Designing a minibinder against a winged helix-turn-helix domain

The starting design is an 85-residue minibinder that rests its strands and loops against a winged helix-turn-helix DNA-binding domain from Gammaproteobacteria.

Target: MRNETINKALAHLPATRAELAERLGVKEAQARSIAKNLIDNRYAEEWGQAPTDKGVWTAVLHATGKVPV

Starting design: SLNLLEITIIDPNGSTRPAYIDGNTFIIETSLGNPHEAKIIGAMIDKDNLYAIVEDRIGGLIIRVRVDKKDEDRAAARLREAAAQ

Here is the predicted structure of the unmutated complex.
């Protein structure tokens, strides 16, 4: 994932995957892929849960503080 | 050193991490060691799980607290007491 994409996504955290999709203007499938990449590379981690529009609690992504080179 | 109340929280993926209570502030250790702070606003017990209810800039979150079932009512009361400060 490009550094520009990483930095743009991190700027919208903390966020659920749905909020990330909305804030980035992408489909939720793409937001899930971005989130996975952020977690796999330690740019983000999950702690805490927030409600969805449907009342289901879902994980919130938080920036770890790692900055892409 | 400060007398922070140390607790263990459970991430959505089932992993645990340390957190601390300092007054009405919930302090969460990130994986890289940078603490994150949120305001304690309440507690809830759902299906024998204790959750701290906290607030940060995006709104309210629940965070699962690892605690033995026998201690859940006391721990919830401590969190609610913190929220009232």
């Amino acid at each position: 994932m490009r550094n520009e994409t990483i930095n743009k996504a991190l700027a919208h955290l903390p966020a659920t995957r749905a909020e990330l999709a909305e804030r980035l203007g992408v489909k939720e499938a793409q937001a899930r892929s971005i989130a996975k990449n952020l977690i796999d590379n330690r740019y983000a981690e999950e702690w805490g849960q927030a409600p969805t529009d449907k009342g289901v609690w879902t994980a919130v992504l938080h920036a770890t503080g790692k900055v892409p080179v | 050193s400060l007398n922070l109340l140390e607790i263990t929280i459970i991430d959505p993926n089932g992993s645990t991490r340390p957190a601390y209570i300092d007054g009405n502030t919930f302090i969460i250790e990130t994986s890289l060691g940078n603490p994150h702070e949120a305001k304690i606003i309440g507690a809830m017990i759902d299906k024998d799980n204790l959750y701290a209810i906290v607030e940060d800039r995006i709104g309210g979150l629940i965070i699962r607290v690892r605690v033995d079932k026998k201690d859940e009512d006391r721990a919830a009361a401590r969190l609610r007491e913190a929220a009232a400060q």

Binder Pro12, Ile28, His36 and Ile63 gather around target Trp47, while binder Arg17 and Ser31 make polar contacts with target Glu45. All structures and effects on binding here come from computation, not experiment. Each variant mutates the running best binder, and only improvements are carried forward.

Should proline 35 to leucine be avoided?

Prediction: No, it boosts binding greatly and becomes the running best. Neither residue holds a target contact, so the benefit looks indirect: leucine may suit this strand better than proline. Binder Asp11 and Arg17 now reach target Trp47, and binder Met44 reaches target Trp57.

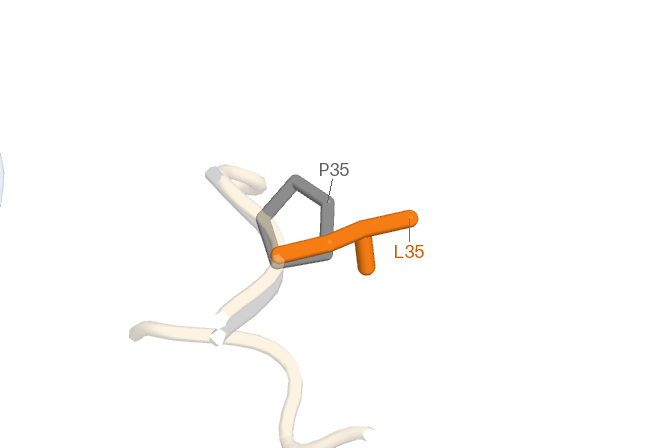
Proline 35 to leucine, old side chain gray and new orange, with no target residue (otherwise blue) close enough to draw. In every panel, a dashed line is a polar contact in that particular model; only those that persist from model to model count as bonds in the text.

Does leucine 32 to isoleucine, with isoleucine 63 to valine, lose or gain affinity?

Prediction: It loses affinity. Ile32 keeps the loop's contacts, but the shorter Val63 gives up target Gly48 and Val60. Thinner packing may be responsible, though neither mutation is tested alone.

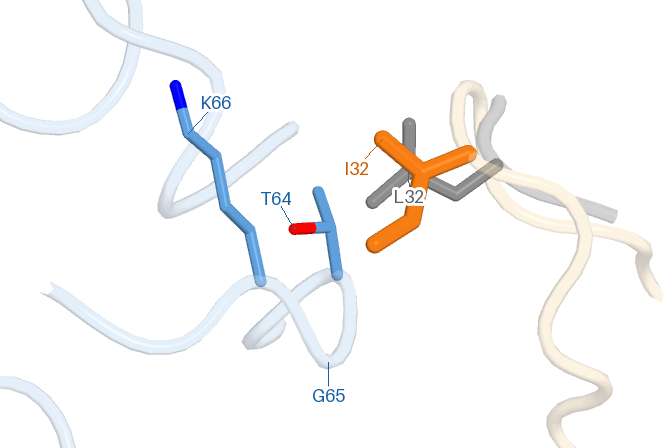
Leucine 32 to isoleucine beside target Thr64, Gly65 and Lys66.

Is threonine 30 to histidine, with serine 31 to asparagine, worth pursuing?

Prediction: No, it binds worse. Both new residues hydrogen-bond to target Glu45, but packing elsewhere on target Trp47 and Lys66 recedes, perhaps outweighing the added bond.

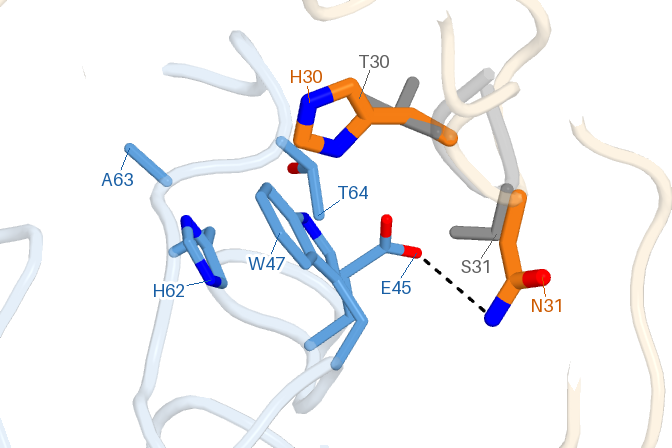
Threonine 30 to histidine and serine 31 to asparagine near target Glu45 and Trp47.

Would you expect proline 12 to tyrosine, with asparagine 34 to histidine, to help engagement?

Prediction: No, it should hinder it severely. Loop position 12 loses target Trp47, and His34 lacks asparagine's hydrogen bond to the target Thr64 backbone. Either loss could matter.

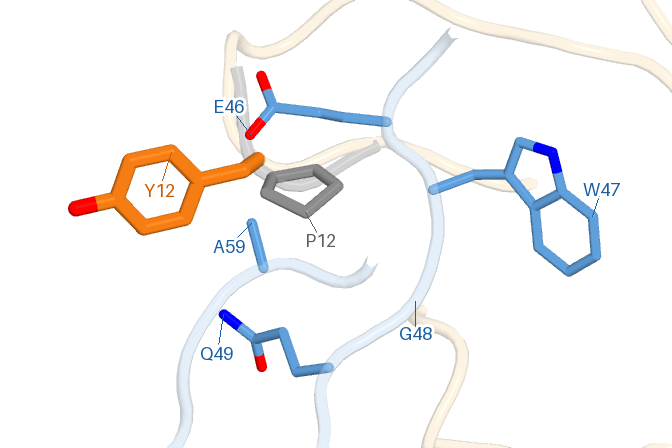
Proline 12 to tyrosine near target Trp47 and Ala59.

Does aspartate 11 to serine, with isoleucine 28 to valine, improve binding?

Prediction: No, it is a large regression. Ser11 trades packing on target Trp47 for a hydrogen bond to the target Glu46 backbone. Val28 still meets the tryptophan, but two smaller side chains may cover it poorly.

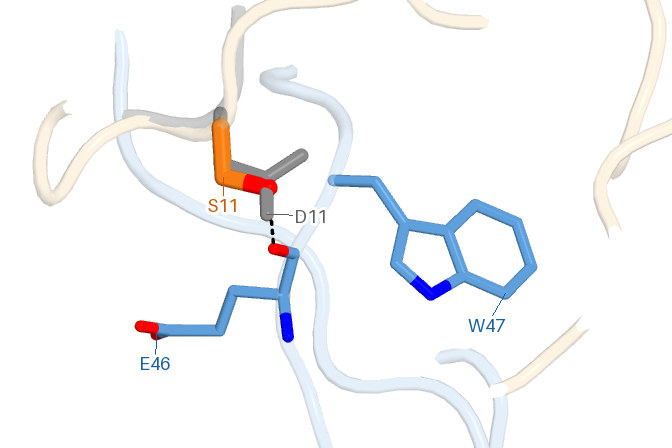
Aspartate 11 to serine beside target Glu46 and Trp47.

Should combining aspartate 11 to leucine, leucine 32 to asparagine and leucine 61 to proline be avoided?

Prediction: Yes, binding drops sharply. Leu11 keeps target Trp47, but Asn32 loses target Lys66, and Pro61 largely withdraws from target Pro14 and Val60. Lacking a backbone amide hydrogen, proline may also disturb its strand.

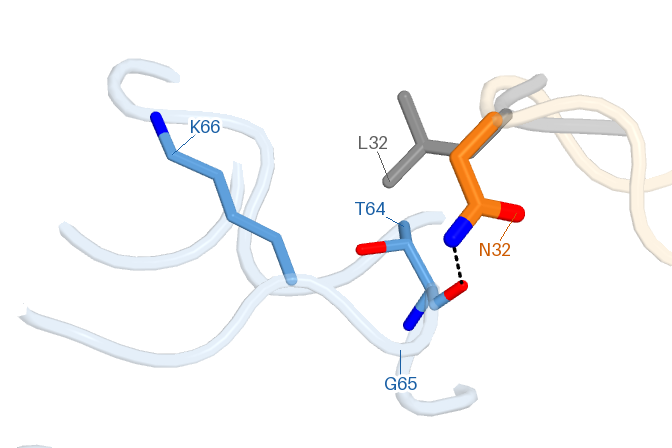
Leucine 32 to asparagine beside target Thr64, Gly65 and Lys66.

Is affinity lost or gained with asparagine 34 to tyrosine, isoleucine 62 to glutamate, isoleucine 63 to threonine and arginine 64 to glutamate?

Prediction: Much is lost. The variant cannot be placed reliably, so its contacts are unknown. Three mutations alter the strand that meets target Trp47, Gln49 and Trp57, plausibly removing an anchor.

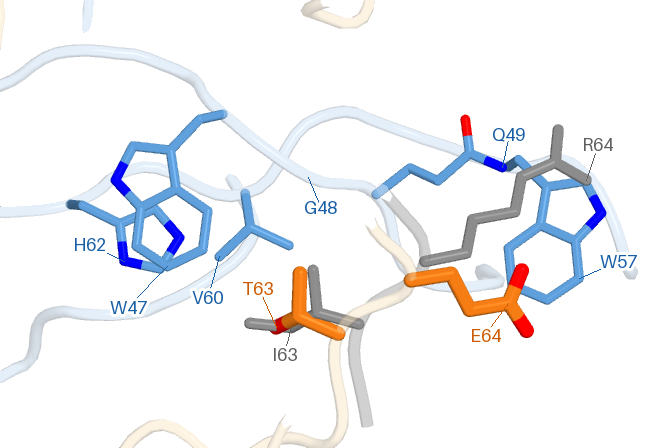
Isoleucine 63 to threonine and arginine 64 to glutamate, with target Trp47, Gln49 and Trp57.

Is isoleucine 53 to valine worth pursuing?

Prediction: Not for binding, which is essentially unchanged. This strand position has no lasting target contact with either side chain.

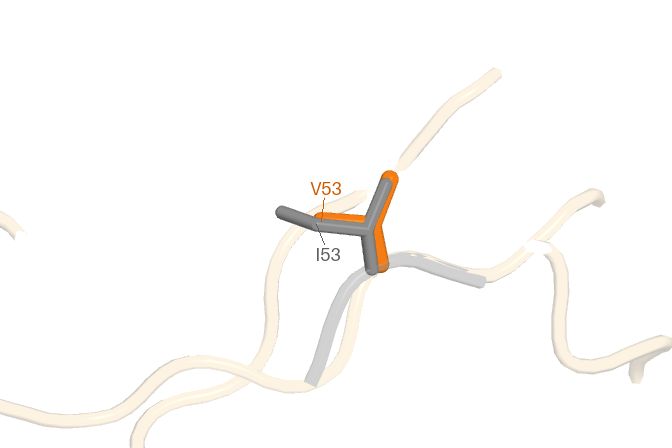
Isoleucine 53 to valine, with no target residue nearby.

Would you expect aspartate 56 to tyrosine to help engagement?

Prediction: No, engagement seems unaffected. Tyr56 adds hydrogen bonds to target Trp47 and His62, but binder Leu61 and Ile63 surrender some packing, so the changes may cancel.

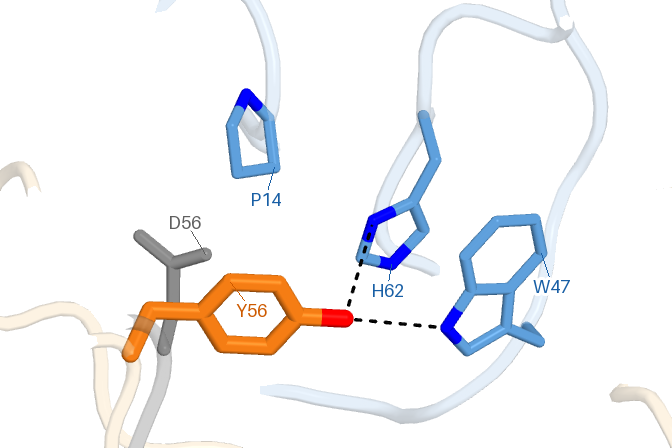
Aspartate 56 to tyrosine near target Pro14, Trp47 and His62.

Does leucine 32 to glutamate, with leucine 61 to methionine, improve binding?

Prediction: Yes, and both mutations are kept. Glu32 preserves packing on target Thr64 and Lys66, and its charge may suit the lysine. Flexible Met61 adds target Ala15 to its Pro14 and Val60 contacts. Either could supply the gain.

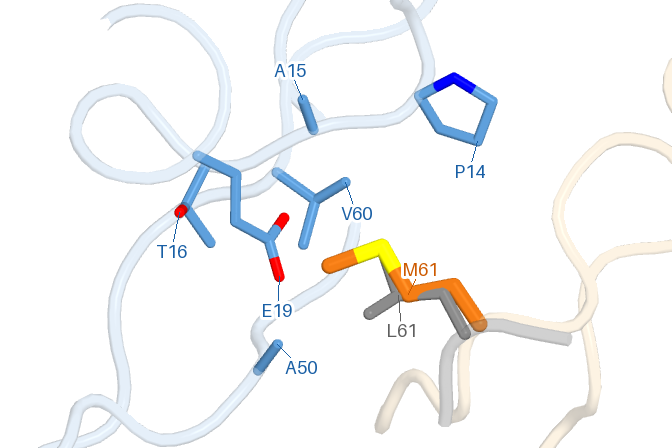
Leucine 61 to methionine near target Pro14, Ala15 and Val60.

Should combining leucine 4 to lysine, aspartate 48 to asparagine and isoleucine 53 to valine be avoided?

Prediction: No, it boosts binding, and all three join the running best. None steadily touches the target, so direct contacts offer no explanation. Val53 alone is neutral, which hints at the loop mutations or a combined effect.

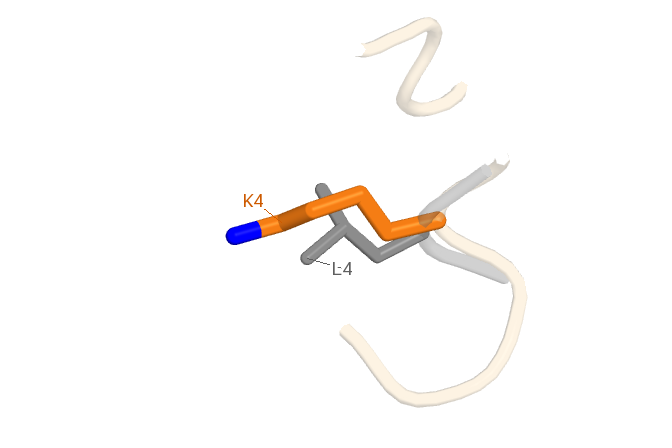
Leucine 4 to lysine, with no target residue nearby.

Does the variant with proline 12 to glycine, threonine 30 to asparagine and arginine 64 to lysine lose or gain affinity?

Prediction: It loses a great deal. Gly12 has no side chain to lay against target Trp47 and Ala59, Asn30 leaves target Glu45, and Lys64 drops the side-chain hydrogen bond to target Gln49. All three may contribute.

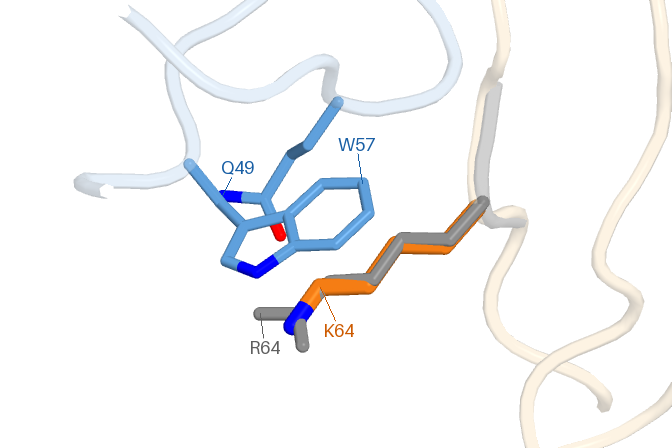
Arginine 64 to lysine beside target Gln49 and Trp57.

Is the variant with isoleucine 28 to leucine, asparagine 34 to alanine, histidine 36 to alanine and asparagine 49 to arginine worth pursuing?

Prediction: Yes, it binds better and becomes the running best. Leu28 stays on target Trp47, Ala36 sheds most of histidine's contacts, and binder positions 34 and 49 remain peripheral. Binder Arg17 regains target Trp47 and binder Glu32 reaches target Arg42, suggesting that the binder settles differently.

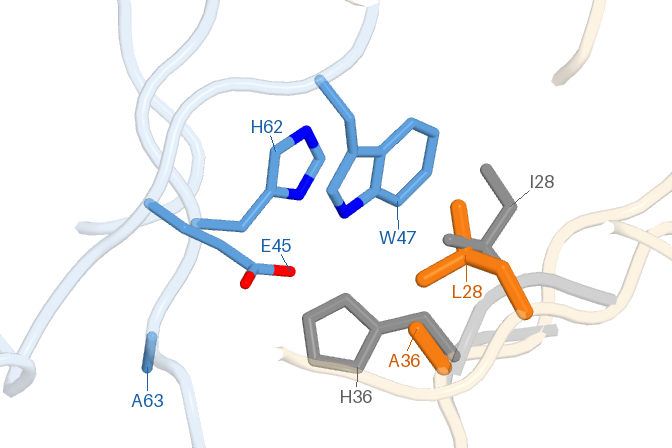
Histidine 36 to alanine and isoleucine 28 to leucine near target Trp47 and His62.

Would you expect leucine 28 to lysine to help engagement?

Prediction: No, it should hinder it. Lys28 still lies against target Trp47, but a charge probably suits that ring's greasy surroundings less well. Binder Glu32 also stops packing against target Arg42.

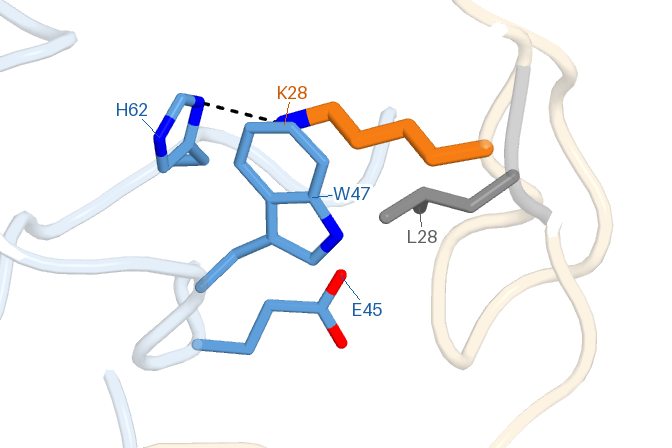
Leucine 28 to lysine near target Glu45, Trp47 and His62.

Does glutamate 32 to tyrosine improve binding?

Prediction: No, it is a large regression. Tyrosine keeps target Thr64 and Lys66 but forfeits glutamate's salt bridge to target Arg42. Packing shifts elsewhere too, possibly to accommodate the ring.

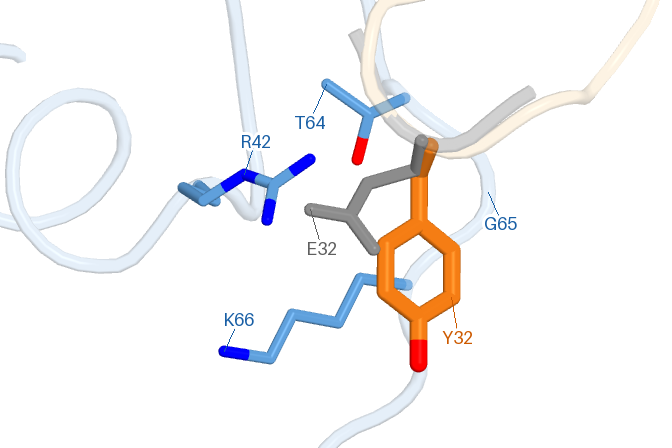
Glutamate 32 to tyrosine near target Arg42, Thr64 and Lys66.

Should glutamate 32 to glutamine be avoided?

Prediction: Yes, binding drops. The salt bridge to target Arg42 disappears, as does binder Ser31's backbone hydrogen bond to that residue. Since glutamine is similar in shape but neutral, charge seems to matter here.

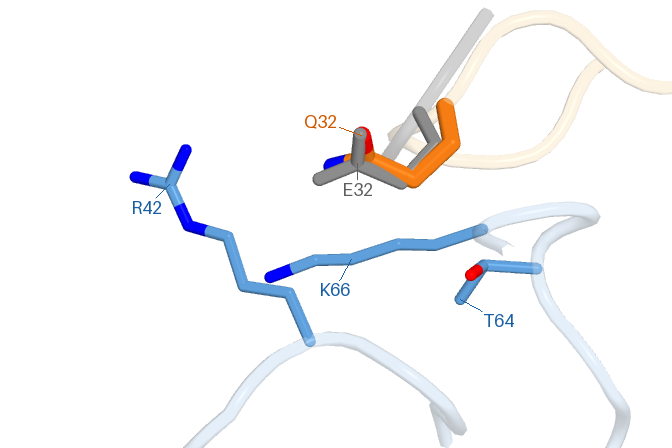
Glutamate 32 to glutamine near target Arg42, Thr64 and Lys66.

Could you tell me whether valine 54 to tryptophan, with arginine 64 to serine, loses or gains affinity?

Prediction: It loses heavily. Trp54 gains packing on target Trp47 and His62, but Ser64 lacks arginine's side-chain bond to target Gln49, and other contacts loosen. Crowding by tryptophan or serine's short reach could be responsible.

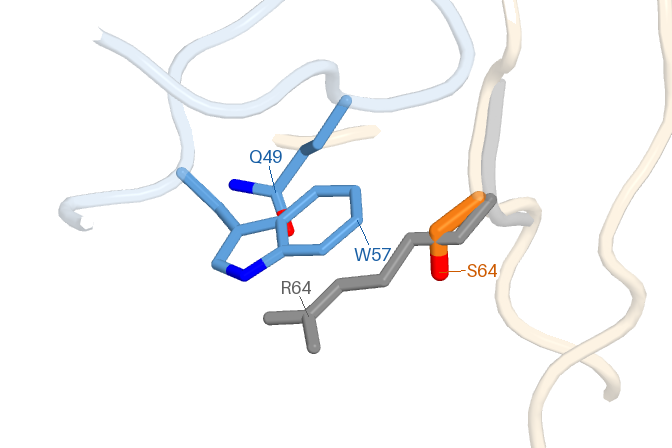
Arginine 64 to serine beside target Gln49 and Trp57.

Is proline 12 to isoleucine, with arginine 64 to tryptophan, worth pursuing?

Prediction: Not for binding; it stays about level. Ile12 shifts from target Glu46 and Trp47 to Trp57 and Thr58. Trp64 retains the backbone bond to target Gln49 and packing on target Trp57. Apparently neither proline nor arginine is indispensable.

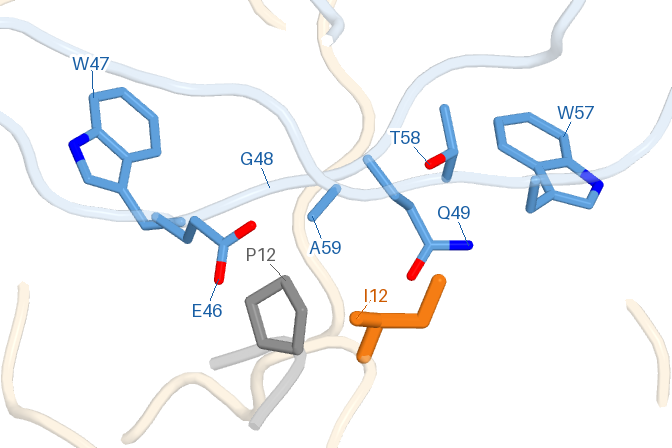
Proline 12 to isoleucine near target Trp47, Trp57, Thr58 and Ala59.

The overall best is the variant that introduces Leu28, Ala34, Ala36 and Arg49, inheriting Lys4, Glu32, Leu35, Asn48, Val53 and Met61. It is predicted to bind far better than the start, with a confidently modelled interface.

Final design: SLNKLEITIIDPNGSTRPAYIDGNTFILETSEGALAEAKIIGAMIDKNRLYAVVEDRIGGMIIRVRVDKKDEDRAAARLREAAAQ

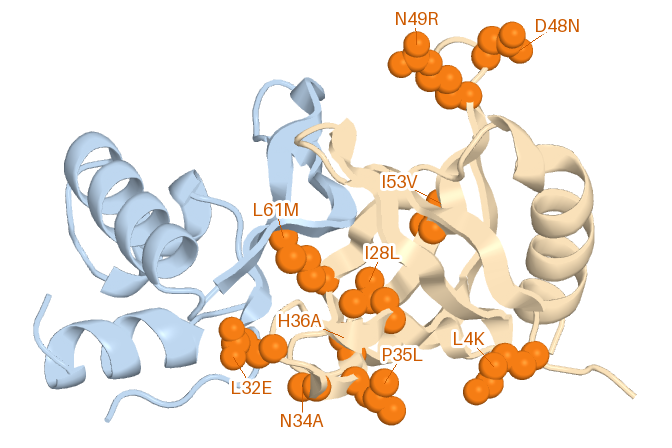
The final complex, target pale blue and binder pale orange, with side chains that differ from the start as orange spheres.

The predictions favor hydrophobic cover for target Trp47, supplied by binder Pro12, Leu28, Ile63 and Val65, and a flexible nonpolar residue at binder position 61 for target Pro14, Ala15 and Val60. Around this core they favor complementary polar groups: binder Arg17 and Ser31 for target Glu45, and a negative charge at binder position 32 for target Arg42. Binder position 64 pairs its backbone with target Gln49, and variants with arginine or tryptophan there fare best. Within the binder, the predictions argue against proline at 35, lysine at 28 and removing the charge at 32. Less certainly, because those mutations come in groups, they discourage proline at 61 and smaller side chains at 11, 12, 28 and 63.